# Editing a nanobody against a Rhizobium DUF982 protein

Target, a DUF982 domain-containing protein from Rhizobium: MPELSPVPIKEISAQIHGVGGYKTVHTVADLAGILMSNNWPKKAGDPFFQRAIAACLTALEVQGQGEKARKAFVDAARKAGITVLPDDAVRH

Starting nanobody, numbered sequentially rather than by an antibody scheme: QVQLQESGGGLVQAGGSLRLSCAASGNLSDFNVVGWYRQAPGKERELVASIIFDRLRIYADSVKGRFTISRDNAKNTVYLQMNSLKPEDTAVYYCAADKELSTRGGRPDLDPYRYWGQGTQVTVSS

Structure prediction before any mutation:
Amino acid sequence: MPELSPVPIKEISAQIHGVGGYKTVHTVADLAGILMSNNWPKKAGDPFFQRAIAACLTALEVQGQGEKARKAFVDAARKAGITVLPDDAVRH
Amino acid sequence: QVQLQESGGGLVQAGGSLRLSCAASGNLSDFNVVGWYRQAPGKERELVASIIFDRLRIYADSVKGRFTISRDNAKNTVYLQMNSLKPEDTAVYYCAADKELSTRGGRPDLDPYRYWGQGTQVTVSS
Repeated sequence: MPELSPVPIKEISAQIHGVGGYKTVHTVADLAGILMSNNWPKKAGDPFFQRAIAACLTALEVQGQGEKARKAFVDAARKAGITVLPDDAVRH
Repeated sequence: QVQLQESGGGLVQAGGSLRLSCAASGNLSDFNVVGWYRQAPGKERELVASIIFDRLRIYADSVKGRFTISRDNAKNTVYLQMNSLKPEDTAVYYCAADKELSTRGGRPDLDPYRYWGQGTQVTVSS
């Protein structure tokens, strides 16, 4: 079995299962899994989705750059109407 | 439902090359993960190569540098180019695909996929 080591990120919870339906993850692979899941609402023609997936796959390939992938994920989630915590909770 | 059909297997001498094709009956572009697996007699099925989201390619250590996986969504086909073949590469080769990327332990889970082909025999003689 070929091995890719986990690429860590700061914890993030994404609301992909409706009200109160958060999935909490700590790695780039899990971000990629969320992006590719049936629960991600809009993929085709969305440059934010494309940048997020590219950042995740690059991070897995180079075995680093987890926070860059996380940032791209947050941007894509916000454009897709998906709440992400804690990032969205720091508003005033 | 999608159906996968492998072709291109056969008998080849050590050091030779083969190209396997996997034709999909449905829209292959809907599948974010595709791969090739092999099973030799008396052994467990093992991953040979996979493509994640048409970009990240993963190879078993035993085939790195010799095999190349590719996909052509316009032709609904996944390929495995096998060069510098060895008798140890003798196996039934299976094409597989999934719409989602599973994860386990913070890494891609590249074990069983949702859809599998019937397999094609590759035999490498010494």

All structures and binding effects described here are computed, and none is measured.

## R107E

What happens when a positive charge in the binder's CDR3 loop turns negative?

Result: The mutant ranks far worse than the starting design, which remains the current lead. Binder R107 forms a salt bridge with target E3 and rests against target P6, whereas the mutant has no reliably predicted pose. Glutamate probably replaces attraction to E3 with repulsion.

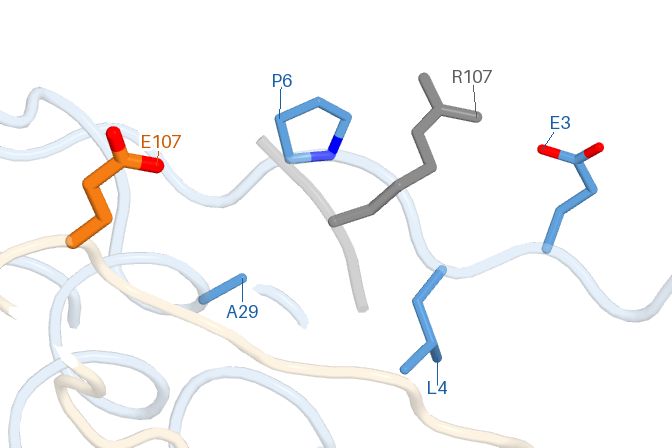
R107E is overlaid on the earlier pose, with the old side chain gray, the new one orange, and target E3, L4, P6 and A29 blue. In every panel, a dashed line is a polar contact in that particular model; some don't hold up in repeat predictions, and the text doesn't count them.

## I52F, R55N and T103K

How does the binder fare with a new ring and an amide in CDR2, plus a lysine in CDR3?

Result: Computed binding goes down sharply, and the edits are dropped. In the current lead, I52 touches target M36, R55 hydrogen-bonds to target T58 and pairs with E61, and T103 hydrogen-bonds to target D30. The mutant cannot be placed with confidence. Crowding or lost polar contacts could be responsible, but no single edit can be blamed.

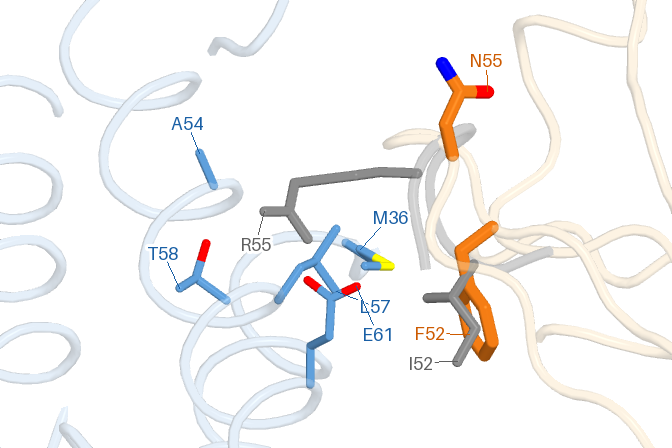
I52F and R55N are overlaid on the earlier pose near target M36, L57, T58 and E61.

## I52R

Can arginine stand in for isoleucine in CDR2?

Result: The edit is computed to be strongly unfavorable and is discarded. Binder I52 makes a hydrophobic contact with target M36, and with arginine no dependable pose emerges. A long, charged side chain probably fits poorly against this nonpolar surface.

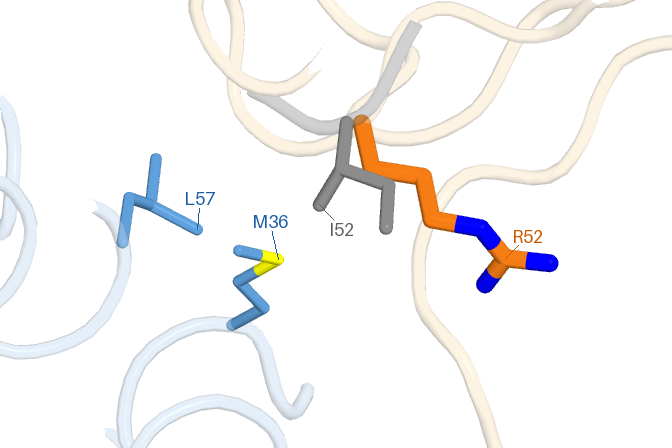
I52R appears on the earlier pose beside target M36 and L57.

## E100Y, G106W and P108W

What does adding large aromatic side chains to CDR3 do?

Result: This mutant ranks far worse, so the current lead stays. Before the edits, binder E100 hydrogen-bonds to the backbone of target N38, G106 skims the target around P6 and D30, and P108 lies against target L4. Afterward the pose is uncertain. Glycine and proline both shape loops, so replacing them may distort CDR3 as well as crowd it.

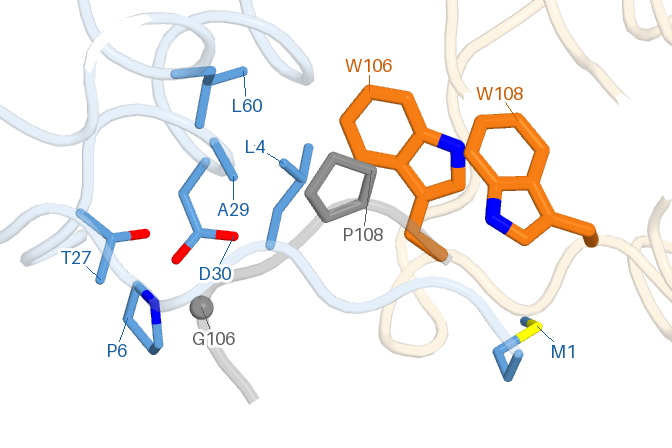
G106W and P108W are set on the earlier pose near target L4, P6, T27, A29 and D30.

## I52V, T103Y and L110N

What if CDR2 loses a little bulk while CDR3 gains a tyrosine and an asparagine?

Result: Computed binding falls steeply, and none of the edits is kept. In the current lead, I52 meets target M36, T103 fits against target A29 and D30, and L110 grazes target M1. The mutant has no trustworthy pose. Tyrosine may be too large for position 103, as lysine may be, though neither is tested alone.

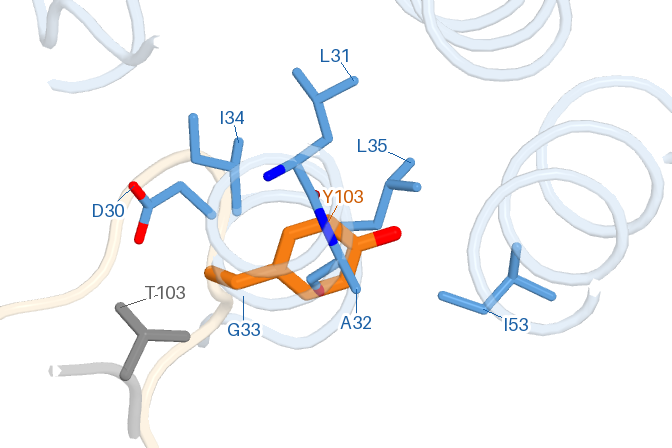
T103Y is overlaid on the earlier pose beside target D30, A32, G33 and I53.

## G105F

How does a single glycine-to-phenylalanine edit in CDR3 fare?

Result: It ranks worse and is set aside. Binder G105 only brushes target P6, while F105 presses against target L4 and P6 in a different overall pose. The added hydrophobic contact apparently fails to make up for the rearrangement.

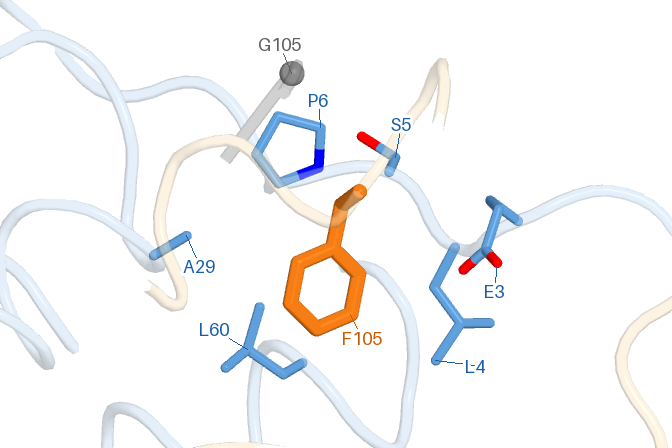
G105F is shown with the old binder laid onto the new pose, near target E3, L4, S5 and P6.

## K99R

Does it matter which positive side chain occupies position 99 in CDR3?

Result: Computed binding goes up, and the K99R mutant becomes the current lead. Lysine and arginine both make only glancing contact with target M36, so the contacts do not explain the gain.

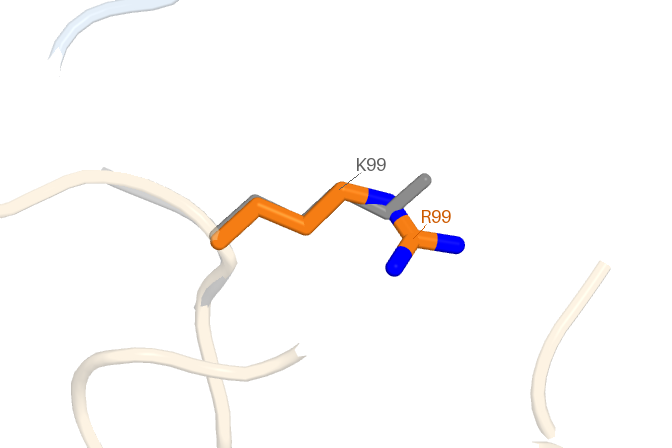
K99R is shown with no target residue close enough to draw.

## R114K

What about the opposite exchange, arginine to lysine, farther along CDR3?

Result: The mutant ranks about the same and is not adopted. Neither side chain touches the target consistently. Elsewhere, binder R55 loses its salt bridge to target E61 and binder E100 its hydrogen bond to target N38, which suggests that neither interaction is essential.

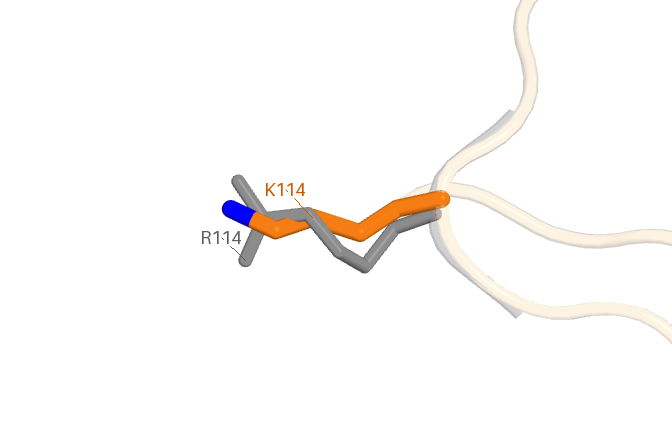
R114K is shown without target residues, as none lies near enough.

## Y59M, G105L and D111Y

What follows from methionine in CDR2 together with leucine and tyrosine in CDR3?

Result: The combination is computed to be highly unfavorable and is dropped. Binder Y59, G105 and D111 lightly touch target P2, P6 and M1, respectively, and the mutant's placement is unresolved. Losing the flexibility of G105 would fit the G105F outcome, but the other edits may contribute.

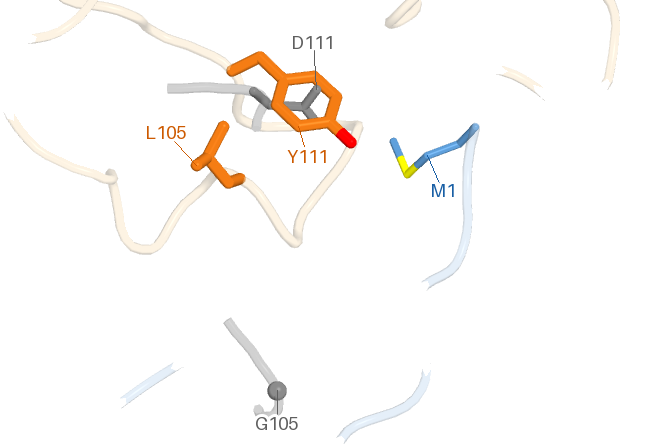
G105L and D111Y are laid onto the earlier pose with target M1.

## R107K, D111N and Y113L

What happens when CDR3 trades arginine for lysine, sheds a negative charge and gives up an aromatic ring?

Result: The mutant ranks far better and becomes the current lead, carrying these edits along with K99R. Binder R107 contacts target P6 in the preceding lead, while K107 lies against both S5 and P6. Position 111 loses its faint contact with target M1, and position 113 has no lasting contact before or after. Binder E100's hydrogen bond to target N38 is also lost in this prediction. These small shifts do not explain so large a gain, and this mutant alone cannot apportion the credit.

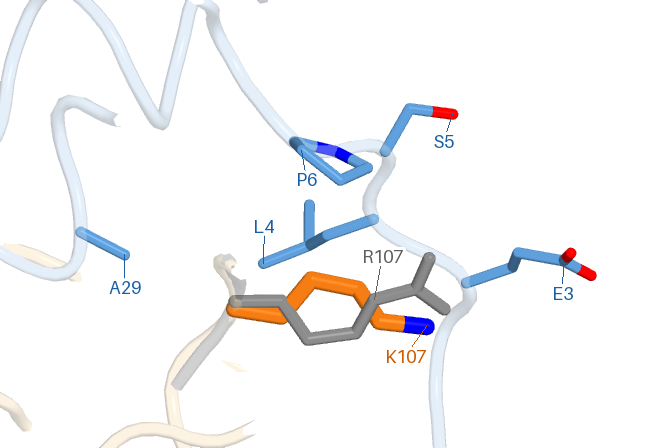
R107K appears beside target E3, L4, S5, P6 and A29.

## Y59L, E100T and K107S

How do shorter side chains in CDR2 and CDR3 compare with the current lead?

Result: They rank far worse and are not retained. In the current lead, Y59 grazes target P2, K107 lies along target S5 and P6, and E100 meets target S37 and N38. Its backbone hydrogen bond appears in this comparison, so that bond seems to vary between predictions. The mutant yields no reliable pose, perhaps because the shorter residues cannot reach these target loops.

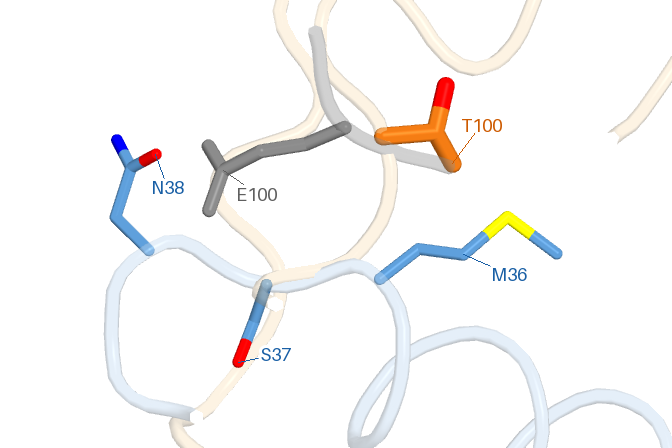
E100T is overlaid on the earlier pose near target M36, S37 and N38.

## F53G, K107E and D109Y

What if CDR2 loses a phenyl ring while CDR3 has one charge reversed and another replaced by tyrosine?

Result: Computed binding goes far down, leaving the current lead in place. Binder F53 nestles among target M36, F49, I53 and L57, whereas G53 makes no stable contact. The pose changes: residue 107 leaves target S5 and P6 for K23, and residue 109, previously free, meets target A29 and D30. Uncovering the hydrophobic patch is a plausible cause, but glutamate at 107 is already unfavorable by itself in the starting design.

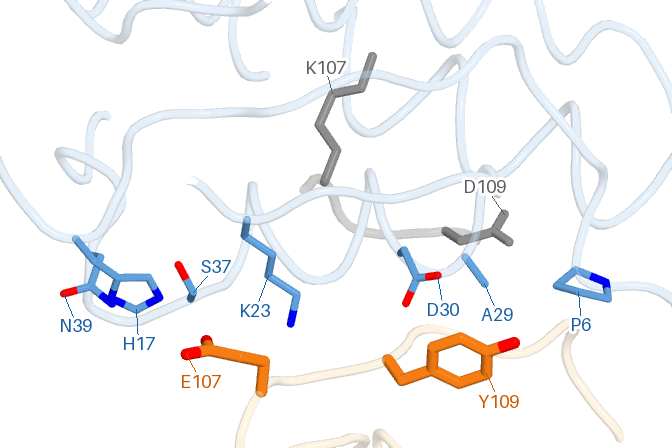
K107E and D109Y are shown with the old binder laid onto the new pose, near target P6, K23, A29 and D30.

## E100L

How does a nonpolar leucine do in place of this CDR3 glutamate?

Result: The edit is computed to be very unfavorable, so E100 stays. Glutamate rests on target S37 and N38 and can hydrogen-bond to the N38 backbone, while the leucine mutant has no well-defined pose. Because that bond disappears in other mutants without a drop in rank, the likelier need is a side chain whose polarity and shape suit this loop.

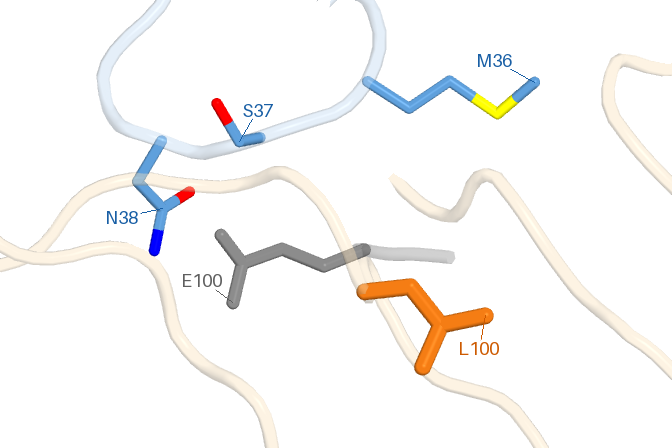
E100L sits on the earlier pose alongside target M36, S37 and N38.

## L110S

What is the effect of exchanging a CDR3 leucine for a small, polar serine?

Result: The mutant ranks far worse and is discarded. Binder L110 just reaches target M1, and S110 has no persistent contact. Elsewhere, binder L56 loses contact with target L57, and E100 no longer rests against target N38. Leucine may therefore support the binder's own loop structure, helping to position other residues.

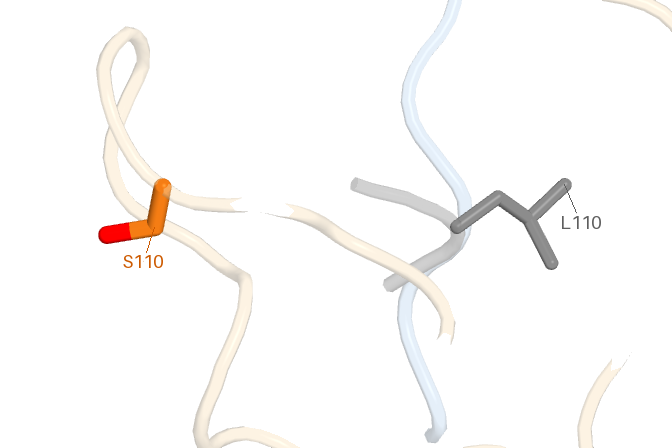
L110S is shown with the old binder laid onto the new pose and no target residue within drawing range.

## G106M

What does a flexible methionine side chain do at this CDR3 glycine?

Result: Computed binding drops greatly, and glycine is kept. Binder G106 passes close to target P6, T27, A29 and D30, while the mutant cannot be positioned reliably. There may be no room for a large side chain, or the turn may need glycine's backbone freedom. Either reading also fits the mutant containing G106W.

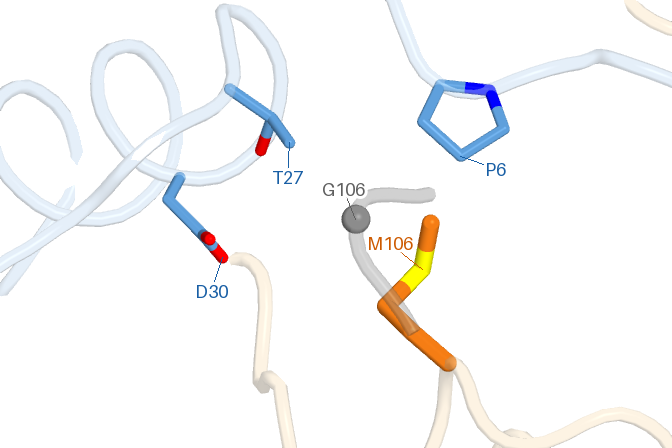
G106M is overlaid on the earlier pose near target P6, T27 and D30.

## K107R

What happens when CDR3 position 107 returns to arginine?

Result: Computed binding is essentially unchanged, and the current lead keeps lysine. Binder K107 contacts target S5 and P6, whereas R107 touches P6 and hydrogen-bonds to the backbone of target L4. Either long, positive residue seems to serve. The earlier large gain therefore probably comes from D111N, Y113L or both, possibly through loop shape.

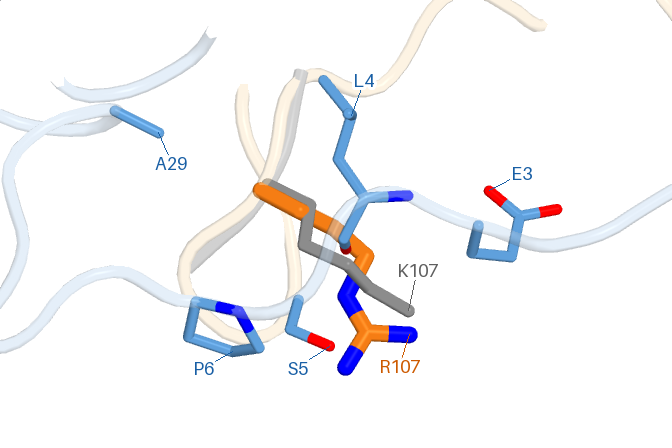
K107R appears with target E3, L4, S5, P6 and A29.

## L101A

Can alanine take the place of leucine at CDR3 position 101?

Result: The mutant ranks far worse, and leucine stays. Binder L101 covers target A32 and M36, and with alanine the predicted arrangement is uncertain. A methyl group is probably too short to maintain that hydrophobic contact.

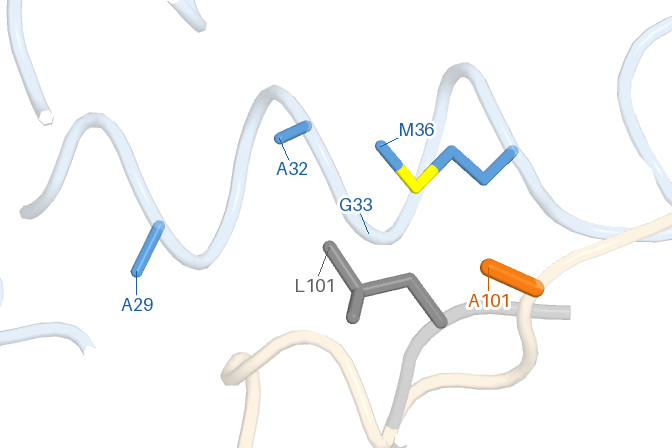
L101A is shown near target A29, A32, G33 and M36.

## The resulting design and what the target wants

The best design carries K99R, R107K, D111N and Y113L. It ranks far better than the start and has a confidently predicted interface.

Final sequence: QVQLQESGGGLVQAGGSLRLSCAASGNLSDFNVVGWYRQAPGKERELVASIIFDRLRIYADSVKGRFTISRDNAKNTVYLQMNSLKPEDTAVYYCAADRELSTRGGKPDLNPLRYWGQGTQVTVSS

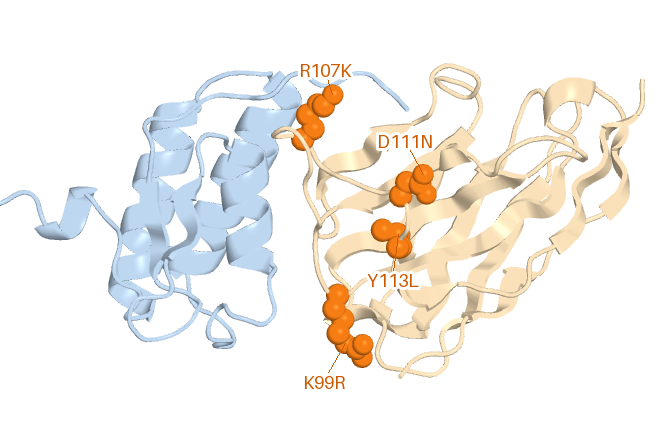
The whole final complex shows the target in pale blue and the binder in pale orange, with side chains that differ from the start as orange spheres.

The predictions favor hydrophobic coverage of the target's helices. Binder F53 supplies an aromatic ring against target M36, F49, I53 and L57. Binder N32, I52 and L101 also gather around M36, while L56 covers target L57, L60 and E61. Near the target's N-terminus, binder I58 meets P2 and P108 meets L4.

Around this core, the favored design has polar side chains: E100 at target S37 and N38, a compact T103 bonding to target D30, and R55 bonding to target T58. Lysine or arginine suits position 107. The roles of binder F53, R55, T103 and P108 are inferred from contacts and combined edits only.

Where contact is light or absent, the predictions favor arginine at 99, glycine at 105 and 106, leucine at 110, and the pairing of N111 with L113. They argue against arginine at 52, a nonpolar leucine at 100, a shortened side chain at 101, bulk at 105 or 106, a negative charge at 107 and a small polar residue at 110.